Client: The site on cell division protein ZapA is crowded with acidic side chains, mixed with arginines and small hydrophobic patches. How does an antibody satisfy those charges and still find enough to pack against? Here are the sequences.

Target: MNDHEQNLVRVTIYGHEYTVRAVADPDYINEVAAYVDERMRETELNLDGPQSPTRISILAAMSITDELFTEKRKRSSSLEQIEDRAVALSNLVDEVLESSFKD

Starting Fv: VH: QVQLVESGGGVVQPGGSLRLSCAASGFTLSKYSMHWVRQVPGKGLEWVAIIFGIRGSQYYADSVQGRFTISRDNSKKTLFLRMNSLRAEDTAVYYCAKASPKYYEYDYWGQGTLVTVSS VL: DIQMTQSPSTLSASVGDRVTITCRASQGVGKALAWYQQKPGKAPKLLIYKASTLDSGVPSRFSGSGSGTEFTLTITSLQPEDFATYYCQQTLYRFTFGQGTKVEIK

Consultant: Everything I say about binding is inferred from predicted structures, with nothing measured. Numbering runs sequentially along each chain, not by an antibody scheme.

At the start, heavy-chain CDR2 lies along a target helix, with its F52 against target E38, R41, E42 and L45. Both CDR3 loops converge on target R41 and reach the neighbouring strands and loop, from T12 to E17. Each variant is compared with the parent, meaning the best design so far.

Client: What happens with heavy-chain Y59A and Y103F?

Consultant: The variant is predicted to bind about as tightly as the parent, which stays. Alanine keeps target L45 but gives up E42 and the hydrogen bond to N46. Phenylalanine still covers target T12, G15 and E17, without the hydroxyl that bonded to E17. Neither hydrogen bond seems essential.

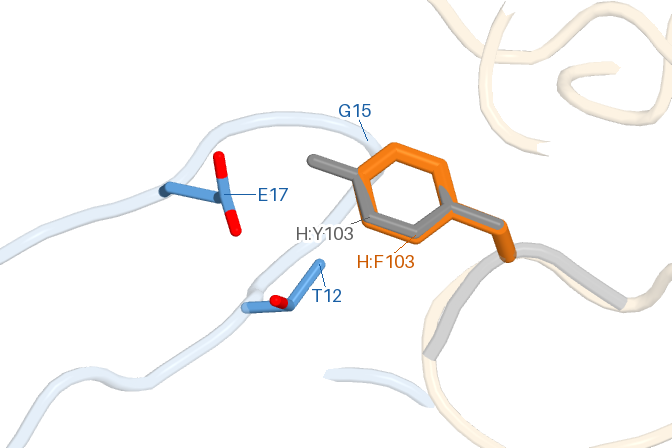
Heavy-chain Y103F, old side chain gray and new one orange, beside target T12, G15 and E17 in blue. Throughout, dashed lines are the polar contacts of just the one model drawn; only those that persist from model to model count as bonds in the text.

Client: And heavy-chain Y104N with light-chain Y93M?

Consultant: That underperforms in silico. Heavy-chain Y104 hydrogen-bonds to target D37 and rests against R41, whereas the shorter asparagine hardly reaches either. Methionine keeps target E44 but loses L45. Either loss could be responsible.

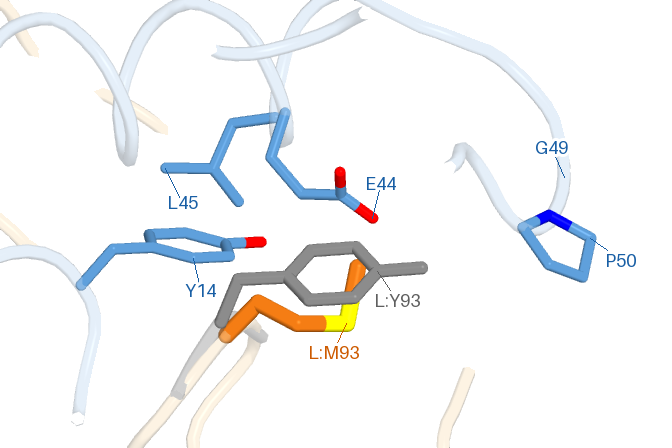
Light-chain Y93M near target E44 and L45.

Client: What about heavy-chain Y59S and Y104P?

Consultant: It is expected to be a weaker binder. Serine retains only target L45, as alanine does, so suspicion falls on proline, which loses the bond to target D37 and only grazes R41. The backbone bond from heavy-chain G53 to target E38 also disappears.

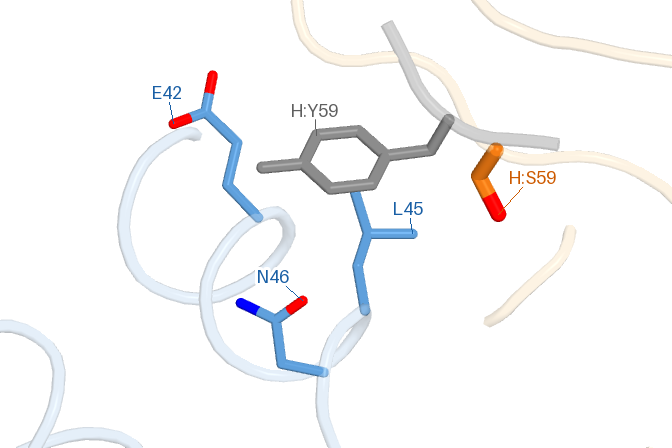
Heavy-chain Y59S with target E42, L45 and N46.

Client: Heavy-chain R55E with light-chain R94L?

Consultant: This variant is predicted to bind far more weakly. It has no reliable placement, so its contacts are unknown. In the parent, heavy-chain R55 forms a salt bridge with target E42, and light-chain R94 lies against target L45. Glutamate facing E42 would plausibly be repelled, though the changes are not separated.

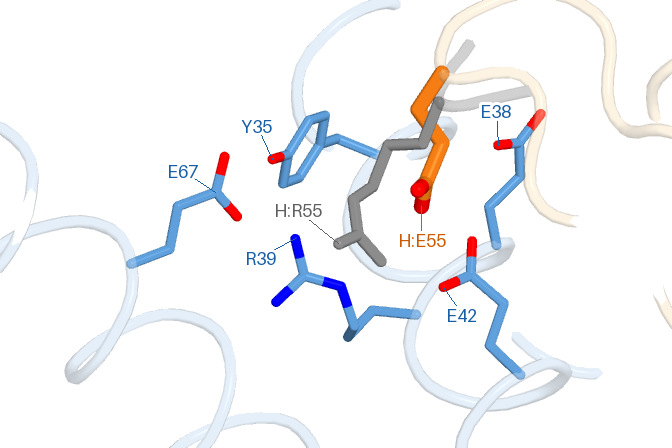
Heavy-chain R55E, overlaid on the parent's pose, near target R39 and E42.

Client: How do heavy-chain I54K and Y59T fare?

Consultant: The pair underperforms in silico. Lysine keeps target Y35 and E38 but loses A34, and gains no salt bridge despite the acids nearby. Threonine holds only target L45, like the tolerated alanine. I infer that heavy-chain position 54 prefers hydrophobic packing to charge.

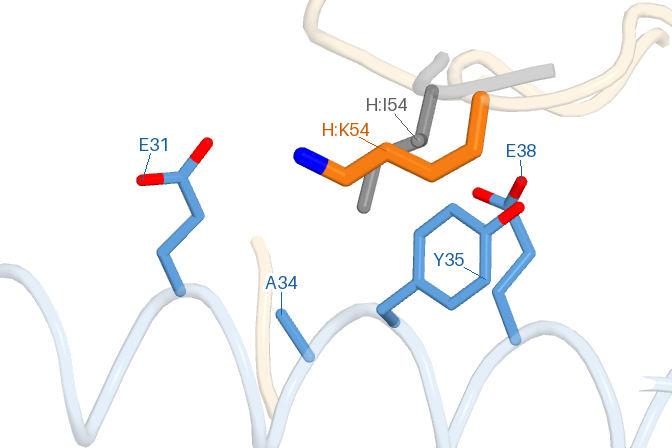
Heavy-chain I54K beside target A34, Y35 and E38.

Client: What of heavy-chain Y59N with light-chain Y93F?

Consultant: Predicted binding is essentially unchanged, and the parent stays. Asparagine touches only target L45, while phenylalanine keeps E44 and loses L45. Since light-chain Y93M loses the same contact, heavy-chain Y104N becomes the likelier cause of that variant's decline.

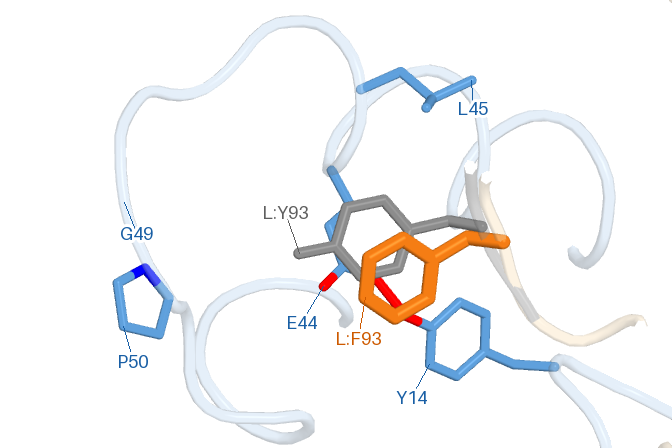
Light-chain Y93F near target E44 and L45.

Client: Take heavy-chain R55N, Y103S and Y104Q, plus light-chain T91E.

Consultant: That is expected to be a much weaker binder, and its pose is too uncertain to read. The changes remove the arginine that pairs with target E42 and the rings covering T12 and R41, while bringing another acid to an acidic site. Any of these could contribute.

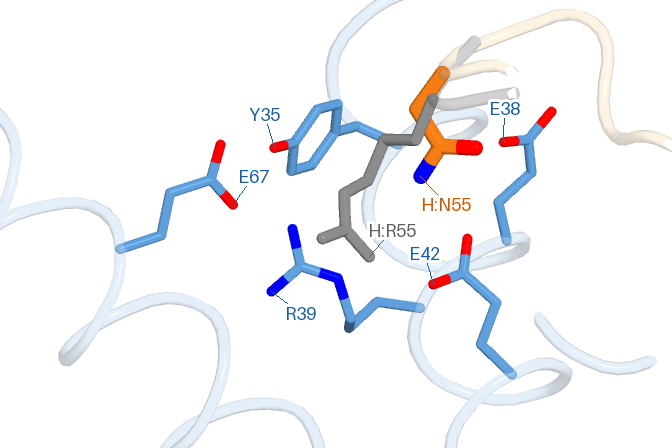
Heavy-chain R55N, placed on the parent's pose, with target Y35, R39 and E42.

Client: And heavy-chain G53D, R55H, Y59Q and K102N?

Consultant: In silico it underperforms by a wide margin. No dependable complex emerges. Removing arginine and lysine while adding aspartate near target E38 probably sours the charge match, and histidine, shorter and mostly neutral, is an unlikely substitute in the salt bridge to target E42.

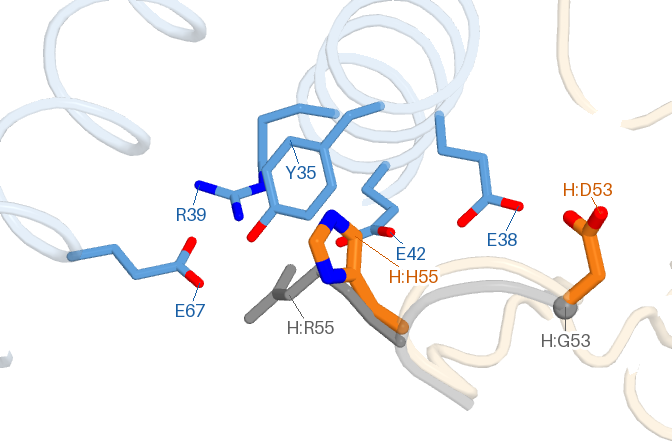
Heavy-chain R55H and G53D, overlaid on the parent's pose, near target E38 and E42.

Client: What about light-chain G30Y and Y93N?

Consultant: This variant is predicted to bind more tightly and becomes the parent. Where glycine has no lasting contact, tyrosine lies against target G15 and H16. Asparagine preserves the packing on target E44 and L45, and its amide adds hydrogen bonds to E44 and the R41 backbone. The extra surface, the polar pairing or both may help.

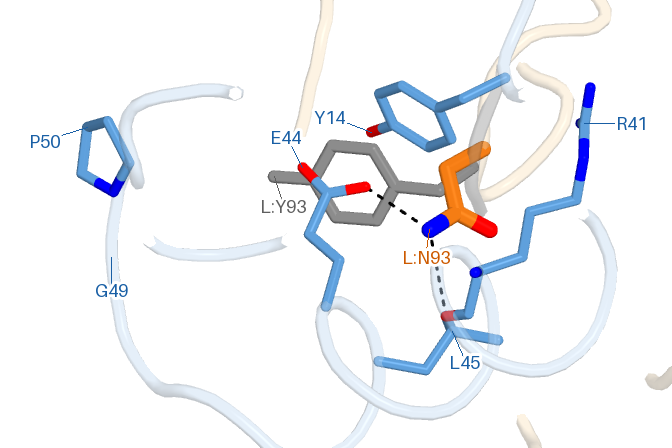
Light-chain Y93N with target R41, E44 and L45.

Client: Heavy-chain I54V with light-chain L92G?

Consultant: A far weaker binder is expected. The smaller valine loses target A34. Glycine gives up leucine's packing on target Y14 and the backbone bond to R41, perhaps because the loop loosens. New contacts elsewhere, including a salt bridge from heavy-chain R55 to target E67, do not compensate.

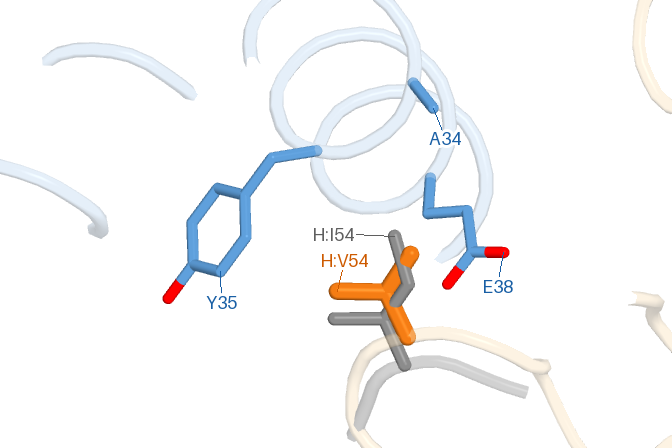
Heavy-chain I54V beside target A34, Y35 and E38.

Client: How about heavy-chain G53H and I54Y?

Consultant: The pair outperforms the parent in silico, and both changes carry forward. Histidine simply keeps the backbone bond to target E38. Tyrosine retains isoleucine's contacts and extends to target E31, packing there and bonding to its backbone. That reach along the helix may explain the gain, even though heavy-chain R55 leaves target Y35.

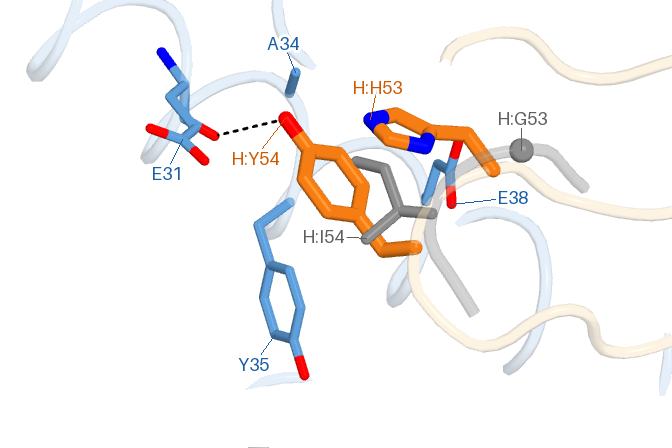
Heavy-chain I54Y and G53H with target E31, A34, Y35 and E38.

Client: And heavy-chain R55D with Y104Q?

Consultant: It is predicted to bind much more weakly, with no trustworthy pose. Aspartate would face target E42 with a like charge, and glutamine removes the ring lying on R41. Both losses look costly, but their shares are unknown.

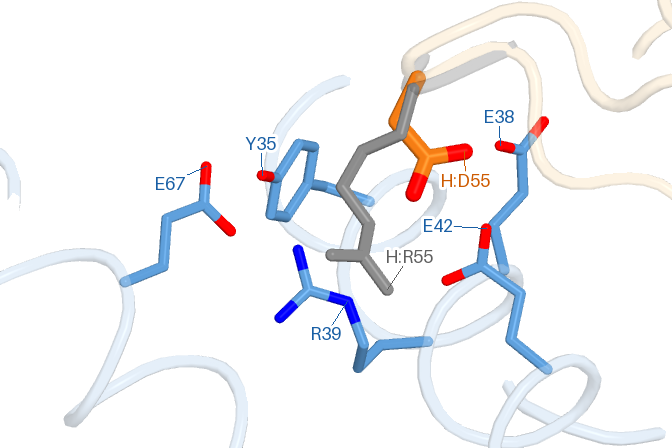
Heavy-chain R55D, set onto the parent's pose, near target R39 and E42.

Client: What of heavy-chain Y54F and Y103W, with light-chain Q27R and A32T?

Consultant: This is expected to be a stronger binder, and it becomes the parent. The glutamine only brushes target P50, whereas arginine forms a salt bridge with E44. Phenylalanine and tryptophan keep their predecessors' packing while dropping the hydrogen bonds to target E31 and E17, respectively. Threonine just skims target G15, where alanine has no steady contact. The salt bridge is the most plausible benefit, though no variant isolates it.

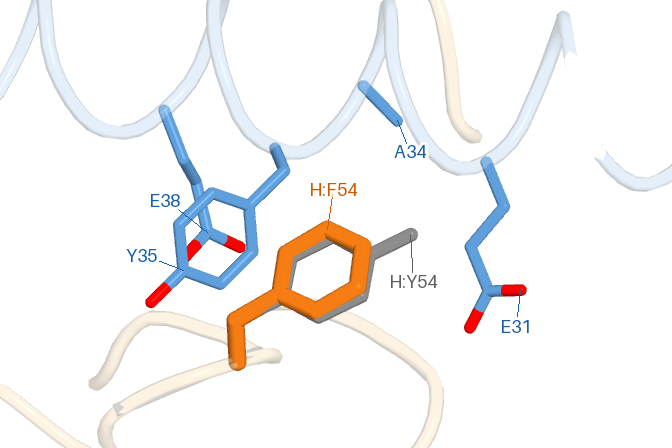
Heavy-chain Y54F beside target E31, A34, Y35 and E38.

Client: Take heavy-chain F52P with light-chain Y30I, L92A and N93T.

Consultant: That underperforms badly in silico. Proline abandons nearly all of phenylalanine's coverage of the helix. Isoleucine and alanine both lose target Y14, and threonine loses the bond to E44. Heavy-chain R55, though unchanged, also loses its salt bridge to target E42, suggesting that the disturbance spreads along its loop.

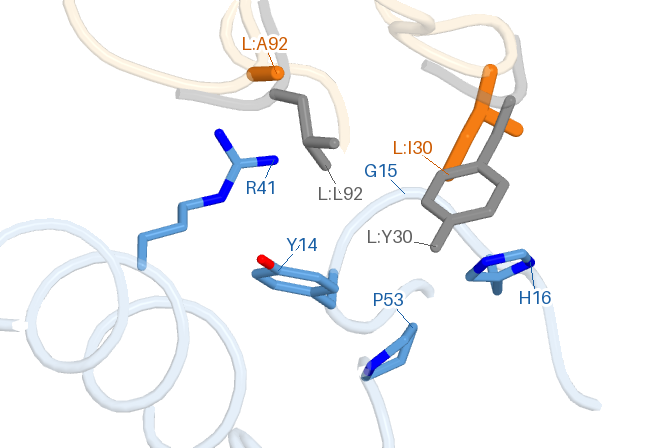
Light-chain Y30I and L92A near target Y14, G15, H16 and R41.

Client: And heavy-chain F54A with Y59W?

Consultant: The variant is predicted to bind more weakly. Alanine keeps target Y35 and the backbone bond to E38 but no longer packs against E31, A34 or E38. Tryptophan touches target L45 and N46, losing E42 and the hydrogen bond. Given the earlier tolerance at heavy-chain position 59, the missing phenylalanine ring is the likelier cause.

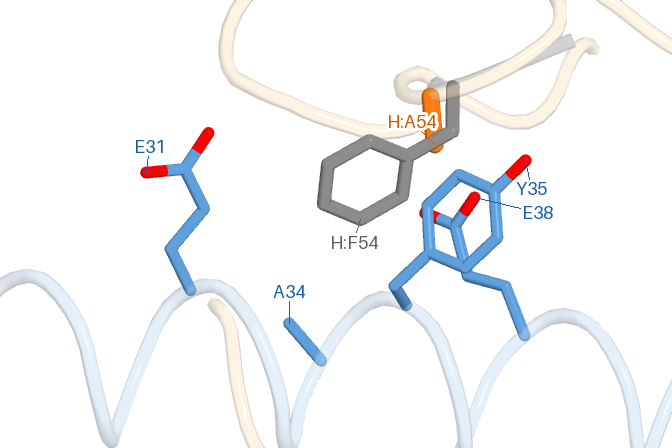
Heavy-chain F54A with target E31, A34, Y35 and E38.

Client: Which design comes out best overall?

Consultant: The one carrying heavy-chain G53H, I54F and Y103W with light-chain Q27R, G30Y, A32T and Y93N. It is predicted to bind far more tightly than the starting antibody, and its interface is modelled with confidence.

Its sequence: VH: QVQLVESGGGVVQPGGSLRLSCAASGFTLSKYSMHWVRQVPGKGLEWVAIIFHFRGSQYYADSVQGRFTISRDNSKKTLFLRMNSLRAEDTAVYYCAKASPKWYEYDYWGQGTLVTVSS VL: DIQMTQSPSTLSASVGDRVTITCRASRGVYKTLAWYQQKPGKAPKLLIYKASTLDSGVPSRFSGSGSGTEFTLTITSLQPEDFATYYCQQTLNRFTFGQGTKVEIK

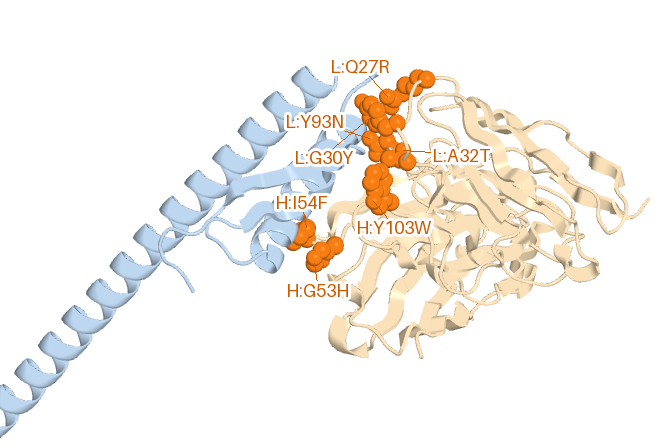
The whole final complex, with the target pale blue, the binder pale orange and side chains that differ from the start as orange spheres.

Client: So what does this target want from a binder?

Consultant: The predictions favor broad hydrophobic side chains flanked by partners for the acids, although every variant combines changes, so individual roles remain inferences.

Along the helix, that means heavy-chain F52, an aromatic ring at heavy-chain 54, heavy-chain R55 opposite target E42, and heavy-chain Y104 spanning target D37 and R41. Target E44 suits a positive charge and a hydrogen-bond donor, supplied by light-chain R27 and N93. Around target Y14 and G15, the favored cover is light-chain Y30 and L92 plus an aromatic at heavy-chain 103, while the backbone of light-chain 91 and 92 holds target R41.

Heavy-chain position 59 appears forgiving, and the hydroxyls at heavy-chain 54 and 103 seem dispensable. The predictions argue against acids facing target E38 and E42, small residues or lysine at heavy-chain 54, trimming light-chain L92, and giving up the arginine at heavy-chain 55 or the rings at heavy-chain 52 and 104.